# Fitting a minibinder to a DUF4365 domain

An exposed β-strand offers backbone hydrogen bonds, but only to a partner in close alignment. When nonpolar patches and charged side chains lie alongside it, a binder must pair with the strand and cover the patches without leaving buried polar groups unsatisfied. That is the problem at this site on a DUF4365 domain-containing protein from Actinomycetes. All structures and binding effects here are predictions, not measurements.

Target sequence: MGLNSEVWQGHFAEGLVWALSCAAGLNPGKRSLDVDGVDIQIGFPGKSRTMRYPMIEAQVKSCCNPAFVGNSLSYVIPVKNYNDLVGRVGVELPTRRYLFFVHTPSSKADYVVSSESSSNFHHAIYWVDLMCREPVDPERQASKSVHIPRENLLTVDSLTSLVKGEAPKDVVGG

Starting binder, 81 residues: SSSAFATAEDRRNMAKAVAAVVAAARKQGSDVKVTRKDGNVTVILTPKKSKKFAGYRAERQTITFDGSGKVLSSDLYFKKA

Co-folded model of the target and the binder:
């Protein structure tokens, strides 16, 4: 019964995304009000090839026992969260949005193993772009299954690519 | 009852994940090294340019995959800027 463990898991997941953003030399931040599920904003503190001070927004979800199915993992999210991430709603989102998914160990004792020179975190952060998807009618269903390609790993470099608007092309159909 | 050998699908999944990490590293100018040990694959990323955030910079990031292509761990290495 993990009410407290779910709170700690969520805090760990958001903290890890924040730490990775800093490690990548990016500018993480949060908005003061949570009206659309965005947990973190991440900016590039300069120019990319096409944008000045580009930034993204992300919802951060976590799970200790995700379903790995072939070359993807599957995760069920509330329809409201899903609809806040998709782009085919008729009215444009002004900022690129991603779902970040943190695969955690089942025990918080295993979240991080630290030494004088490094912190080893477990296990991984994945990303997915749902901008090409259509919204789901919340009156017809409560949740939506999202499939996240296993190769969509968040690293210092791939996160930088997402923020700069240089995302890898092959992330959609895994 | 782990297998000593990954299935063909497992090898393909791992190869795709490693290739994606390497491609992102090349796009951002990071050096990358891939090593193999005990059925695991480790990718070591070294950013080419130090980030300018005060007090904390990743010197490198290390990602370890098991034989099925699942990520076992990710290490962030820091040193004083």
């Amino acid at each position: 019964m993990g009410l407290n463990s779910e709170v700690w898991q969520g805090h760990f997941a958001e903290g890890l995304v924040w730490a990775l953003s800093c490690a990548a030399g990016l500018n993480p931040g949060k908005r003061s009000l949570d009206v659309d599920g965005v947990d973190i904003q991440i900016g590039f503190p300069g120019k990319s090839r096409t944008m000045r001070y580009p930034m993204i927004e992300a919802q951060v979800k976590s799970c200790c026992n995700p379903a790995f199915v072939g070359n993807s993992l599957s995760y069920v999210i509330p329809v409201k969260n899903y609809n806040d991430l998709v782009g085919r709603v008729g009215v444009e989102l002004p900022t690129r949005r991603y779902l970040f998914f943190v695969h955690t160990p089942s025990s918080k004792a295993d979240y991080v193993v630290s030494s004088e020179s490094s912190s080893n975190f477990h296990h991984a952060i994945y990303w997915v772009d749902l901008m090409c998807r259509e919204p789901v009618d919340p009156e017809r269903q409560a949740s939506k299954s999202v499939h996240i390609p296993r190769e969509n790993l968040l690293t210092v470099d791939s996160l930088t690519s997402l923020v700069k608007g240089e995302a890898p092309k092959d992330v959609v159909g895994g | 009852s782990s297998s000593a050998f990954a299935t063909a699908e497992d090898r393909r999944n791992m190869a795709k994940a490693v290739a994606a990490v390497v491609a992102a590293a090349r796009k951002q100018g990071s050096d990358v090294k891939v090593t193999r040990k005990d059925g695991n694959v480790t990718v070591i990323l070294t950013p080419k340019k130090s980030k300018k955030f005060a007090g904390y910079r990743a010197e490198r990031q290390t990602i370890t995959f098991d034989g099925s292509g699942k990520v076992l761990s990710s290490d962030l290495y820091f040193k004083k800027a």

The binder approaches mainly through helix 1, strands 3 and 4, and nearby loops. Each candidate is made from the reference, meaning the best design so far, and compared with it. Its mutations are carried forward only if it becomes the new reference.

## Candidate 1: I63W and D75R

Due to I63W and D75R, the predicted interaction is severely undermined. In the reference, binder Ile63 rests against target Thr155, and binder Asp75 against target Asn120. The candidate cannot be placed reliably on the target. Tryptophan's bulk or the charge reversal could be responsible.

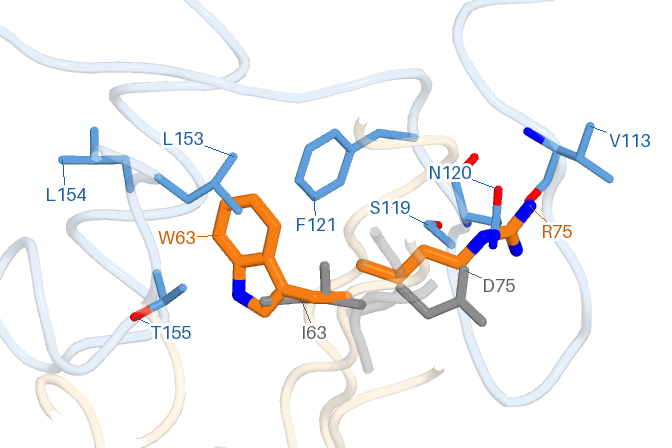
I63W and D75R overlaid on the reference pose, with old side chains gray, new ones orange and target residues, including Asn120 and Thr155, blue. Each close-up shows one of several predicted models, with close polar atoms joined by dashes; some don't hold up in repeat predictions, and the text doesn't count them.

## Candidate 2: K51L and F78Q

When you put K51L and F78Q into the binder, predicted affinity falls sharply, and no convincing complex emerges. Of these loop residues, Lys51 has no consistent partner, while Phe78 covers target Ala23. Losing that nonpolar contact is a plausible, though unisolated, cause.

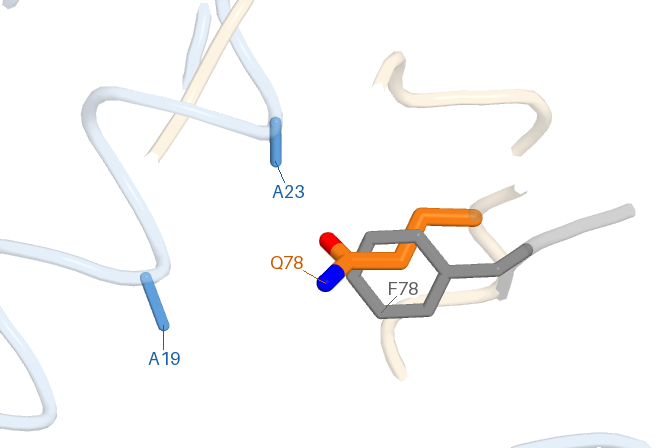
F78Q overlaid on the reference pose near target Ala19 and Ala23.

## Candidate 3: Q61E

Given Q61E, the model would expect greatly diminished binding. Gln61, on binder strand 3, lies against target Thr155 and hydrogen-bonds to the backbone of target Val156. Glutamate has nearly the same shape, yet gives no dependable complex. The site probably needs the amide's hydrogen-bond donor, or cannot accommodate a charge.

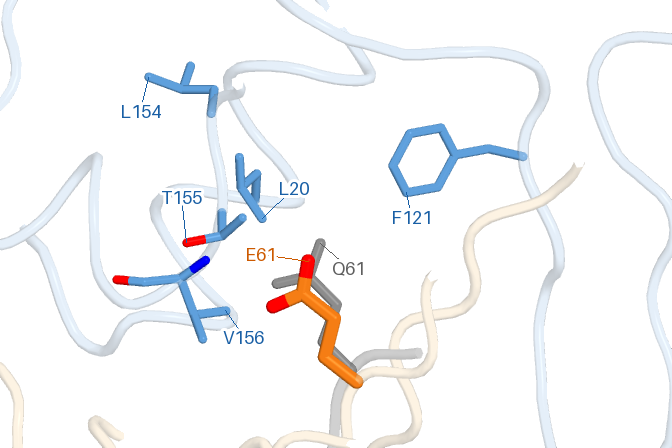
Q61E overlaid on the reference pose near target Thr155 and Val156.

## Candidate 4: A58P and Q61R

The A58P and Q61R variant is predicted to bind far worse, with its placement unresolved. Arginine replaces the same amide with a longer, charged group, while proline constrains the loop where binder Ala58 meets target Ala23. Either could spoil the fit.

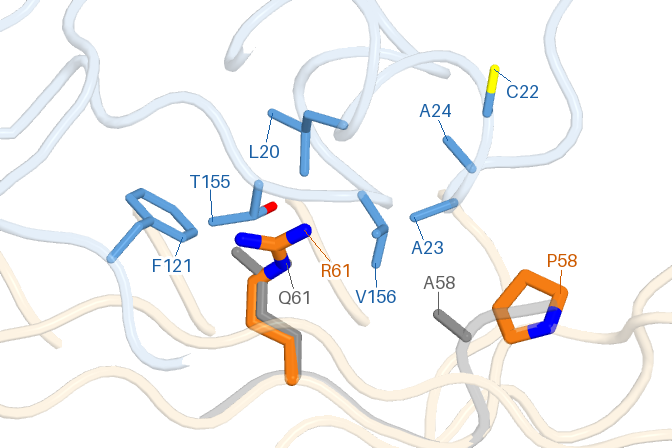
A58P and Q61R overlaid on the reference pose near target Ala23, Thr155 and Val156.

## Candidate 5: G69D

Think of G69D as a major downgrade to predicted binding. Binder Gly69 only grazes target Arg150. Aspartate might seem a natural partner for arginine, but no reliable complex forms. The loop may need backbone angles that glycine adopts more readily.

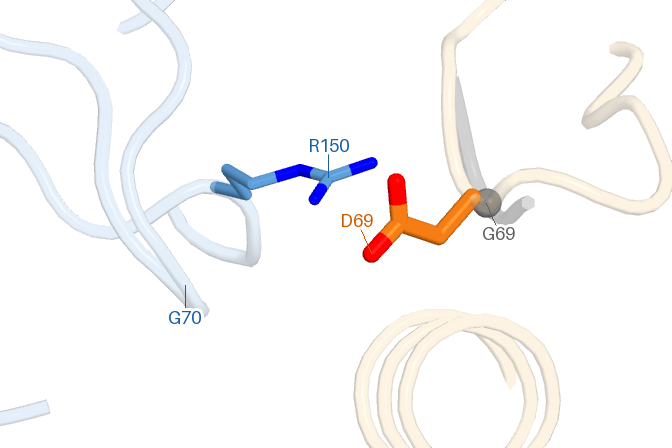
G69D overlaid on the reference pose near target Gly70 and Arg150.

## Candidate 6: A17N and K70R

For the modelled complex, A17N with K70R is an affinity-enhancing change, and this candidate becomes the reference. On binder helix 1, Ala17 simply touches target Glu151. Asn17 keeps that contact, reaches target Arg150, and hydrogen-bonds to target Asn71 and the Glu151 backbone, although binder Asn13 loses its bond to target Gly70.

Binder Arg70, like the lysine, lies against target Phe68, but sits near the like charge of target Arg150. The amide's fit to this polar patch looks the likelier benefit, though neither mutation is tested alone.

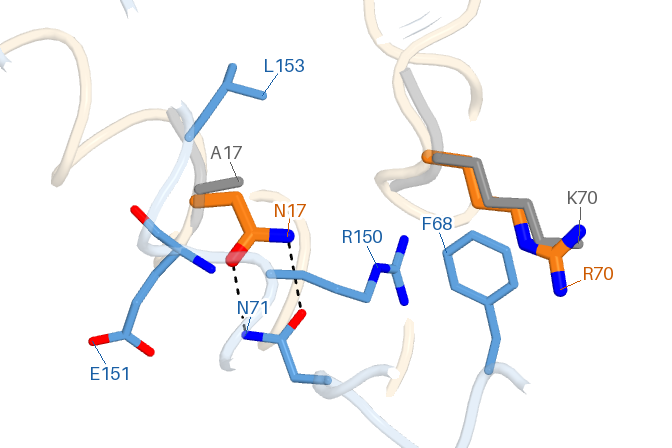
A17N and K70R with target Phe68, Asn71, Arg150 and Glu151.

## Candidate 7: S50G and L76V

Due to S50G and L76V, the computed interaction is greatly weakened. Leu76, on binder strand 4, nestles among target Leu20, Ala23 and Phe121 and pairs its backbone with target Ser119. The shorter valine only brushes this patch, suggesting that reach matters. Binder position 50 has no consistent contact either way, but glycine could loosen its loop.

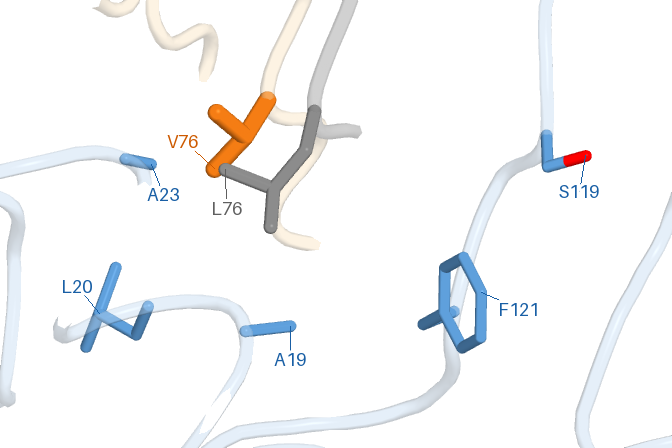
L76V with target Leu20, Ala23, Ser119 and Phe121.

## Candidate 8: V21N and V71M

When you put V21N and V71M into the binder, expected affinity drops steeply, leaving no trustworthy arrangement. Both valines touch target Leu153, and binder Val71 also meets target Ala124. Added polarity on the helix or added length in the loop could disrupt this nonpolar cluster.

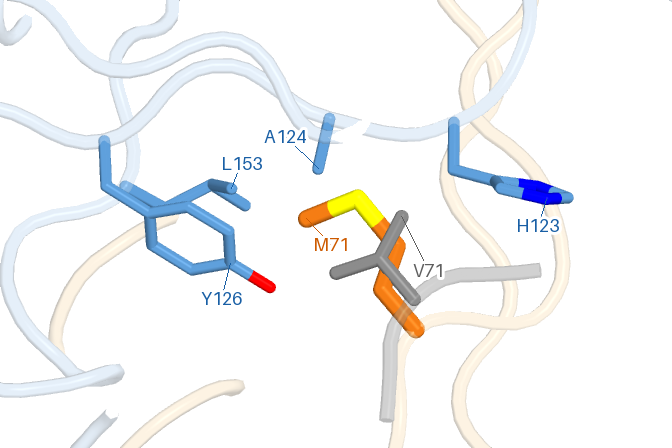
V71M overlaid on the reference pose near target Ala124 and Leu153.

## Candidate 9: K49D and R70E

Given K49D and R70E, the model would expect much poorer binding. Glutamate could in principle relieve the repulsion between binder Arg70 and target Arg150, yet the candidate finds no clear placement. It may cover target Phe68 less well, or reversing binder Lys49, a loop residue without a regular partner, may act indirectly.

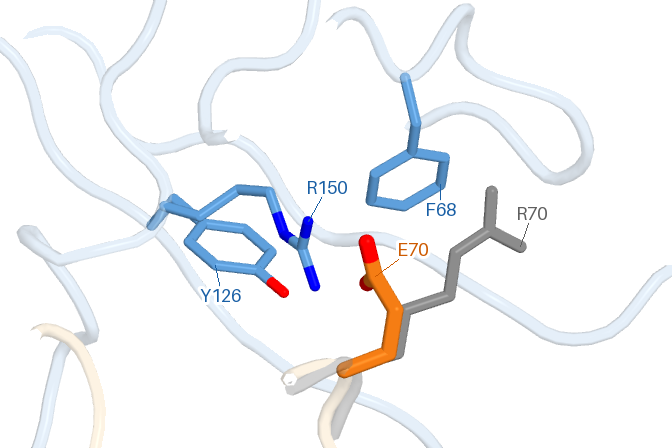
R70E overlaid on the reference pose near target Phe68 and Arg150.

## Candidate 10: A25I and Q61F

The A25I and Q61F variant binds far worse in the model, without a settled orientation. Phenylalanine cannot reproduce binder Gln61's hydrogen bond to target Val156, again suggesting a need for the amide. However, isoleucine also adds bulk where binder Ala25 skims target Asp157.

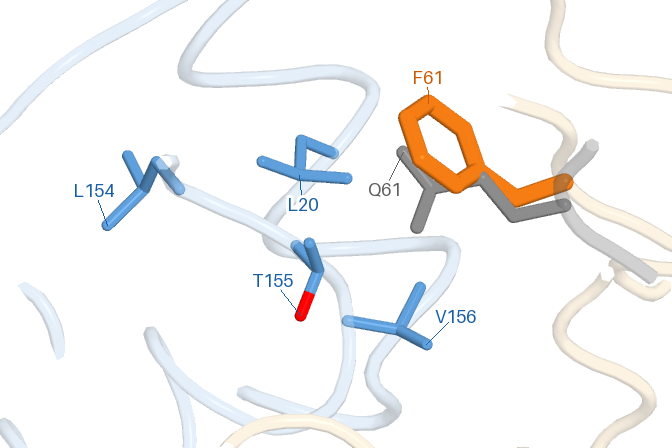
Q61F overlaid on the reference pose near target Thr155 and Val156.

## Candidate 11: N17D and K51W

Think of N17D with K51W as a steep downgrade to expected binding, with no credible complex. Aspartate removes binder Asn17's side-chain donor and brings negative charge beside target Glu151. That seems unfavorable, but tryptophan, replacing a lysine that grazes target Gly25, may contribute too.

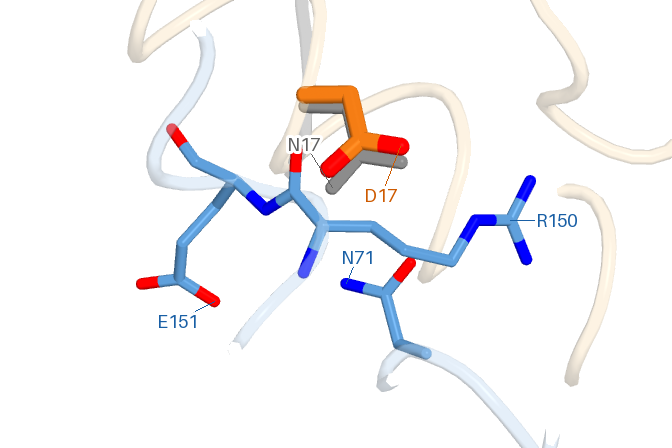
N17D overlaid on the reference pose near target Asn71, Arg150 and Glu151.

## Candidate 12: L76F

For the modelled complex, L76F is a strongly affinity-reducing change. Binder Phe76 reaches target Leu16 and Ile125 but leaves Ala23, and its backbone pairing shifts from target Ser119 to Phe121. Elsewhere, binder Gln28 and Gln61 lose hydrogen bonds to target Lys164 and Val156, respectively. The ring appears to gain local contacts by displacing the wider interface.

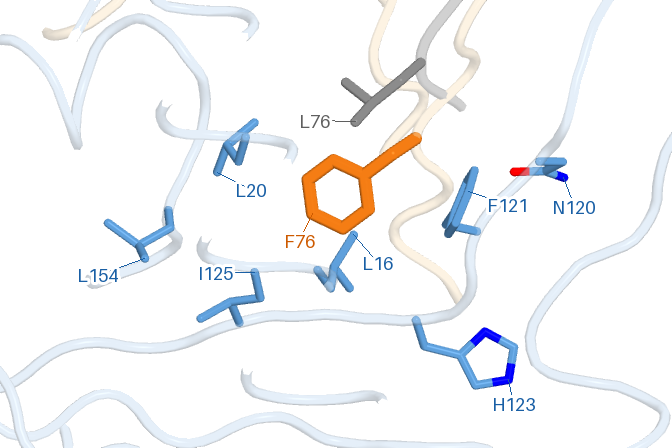
L76F with target Leu16, Leu20, Phe121 and Ile125.

## Candidate 13: K49N and S74T

Due to K49N and S74T, the predicted interaction is badly undermined. Binder Thr74 retains serine's backbone pairing with target Phe121, and binder position 49 still has no regular partner. Farther away, binder Gln28 loses hydrogen bonds to target Lys164 and Glu166, and binder Leu45 leaves target Thr155. The local contacts do not explain these losses.

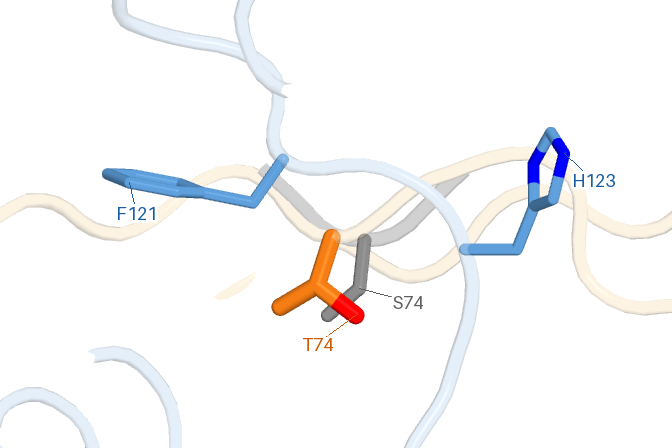
S74T with target Phe121 and His123.

## Candidate 14: S50A

When you put S50A into the binder, computed affinity plunges and the placement becomes uncertain. Binder Ser50 has no lasting target contact, so the interface offers no explanation. Its hydroxyl may help organize the binder's own loop.

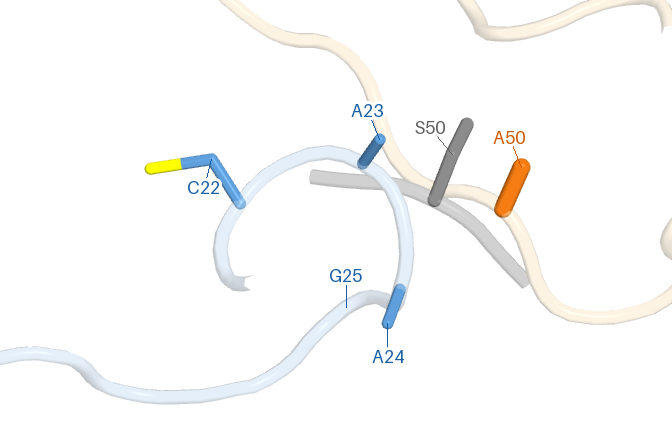
S50A overlaid on the reference pose, with target Cys22 through Gly25.

## Candidate 15: N13Q and A25K

Given N13Q and A25K, the model would expect sharply diminished binding. Both lengthen side chains on helix 1, where Asn13 meets target Asn71 and Ala25 skims target Asp157. A salt bridge from lysine is conceivable, but no reliable complex appears, perhaps because of crowding.

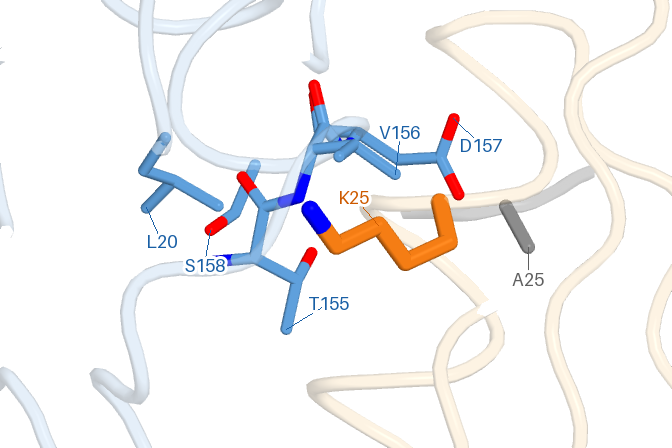
A25K overlaid on the reference pose near target Asp157 and Ser158.

## Candidate 16: Y77E

The Y77E variant is predicted to bind better and becomes the reference. On binder strand 4, Tyr77 leans on target Ser118, whereas glutamate only brushes target Ser117 and Ser118. Binder Ser73 gains contact with target His122, and binder Arg70 is no longer close to target Arg150, though binder Asp75 loses a hydrogen bond to target Asn120. The benefit may come indirectly, from a small repositioning.

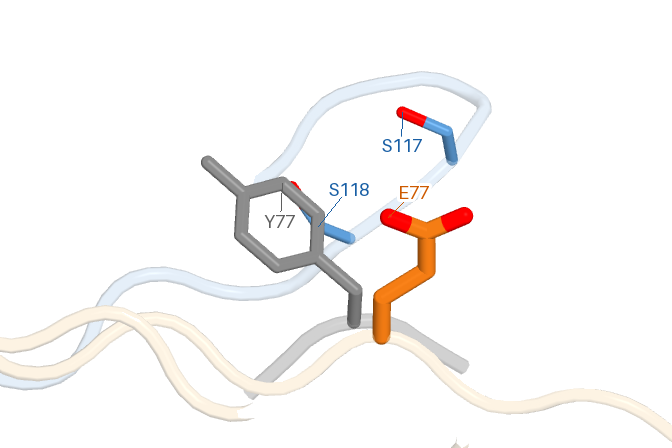
Y77E with target Ser117 and Ser118.

## Candidate 17: F65Y and S74N

Think of F65Y with S74N as an upgrade to predicted binding, and both enter the reference. Binder Asn74 keeps the pairing with target Phe121 and adds a hydrogen bond to the backbone of target His123. Either ring at binder position 65 only grazes target Leu153, while binder Val21 and Ile63 lose contact with target Thr155. The added bond plausibly explains the gain, but tyrosine may contribute.

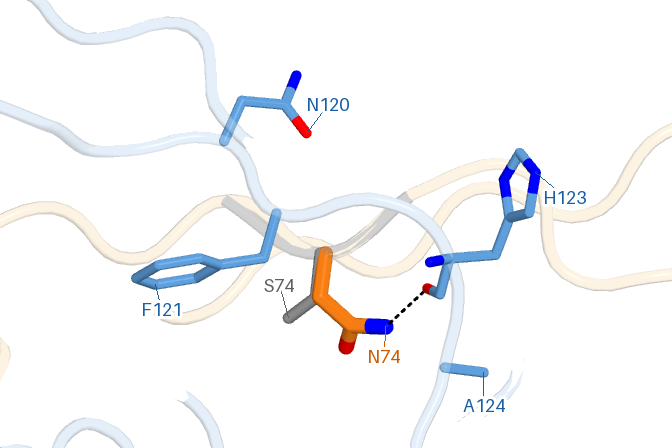
S74N with target Phe121 and His123.

## Candidate 18: V71F and E77Y

For the modelled complex, V71F with E77Y is a strongly affinity-reducing change, leaving no dependable placement. Binder Glu77, now against target Ser118, reverts to a less favored residue, but one that allows docking in earlier designs. Suspicion therefore falls mainly on phenylalanine, which may not fit where binder Val71 meets target Ala124 and Leu153.

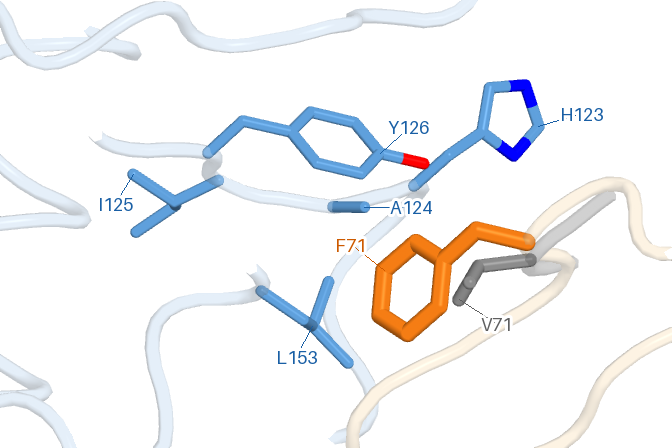
V71F overlaid on the reference pose near target Ala124 and Leu153.

## The resulting design

Candidate 17 is the best overall. It carries A17N, F65Y, K70R, S74N and Y77E, and is predicted to bind far better than the start, with a confidently modelled interface.

Final sequence: SSSAFATAEDRRNMAKNVAAVVAAARKQGSDVKVTRKDGNVTVILTPKKSKKFAGYRAERQTITYDGSGRVLSNDLEFKKA

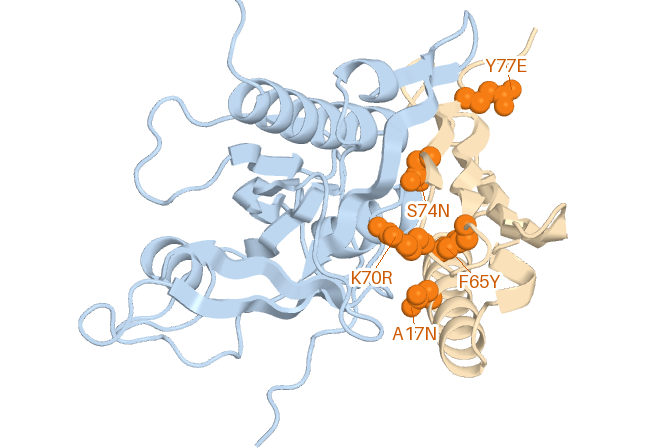
The final complex, with the target pale blue, the binder pale orange and side chains that differ from the start as orange spheres.

## What this target wants

The predictions favor a binder whose strand 4 and following loop pair with the target backbone at Phe121, Ser119 and Ser117. Beside this pairing, they favor moderately sized nonpolar side chains: binder Leu76 against target Leu20, Ala23 and Phe121, and binder Val71 against target Ala124 and Leu153. Glutamate is preferred to tyrosine at binder position 77.

At the polar sites, the favored designs use neutral amides. Binder Gln61, Asn17 and Asn74 bond to the target backbone at Val156, Glu151 and His123, respectively. Binder Gln28, never varied, bonds to target Ser161, Lys164 and Glu166.

The predictions argue against replacing binder Gln61, resizing Leu76, enlarging Val71 or introducing acids at positions 17, 69 and 70, although several of these warnings rest on paired mutations. They also favor keeping binder Ser50 and Gly69, loop residues that appear to matter more than their sparse contacts suggest.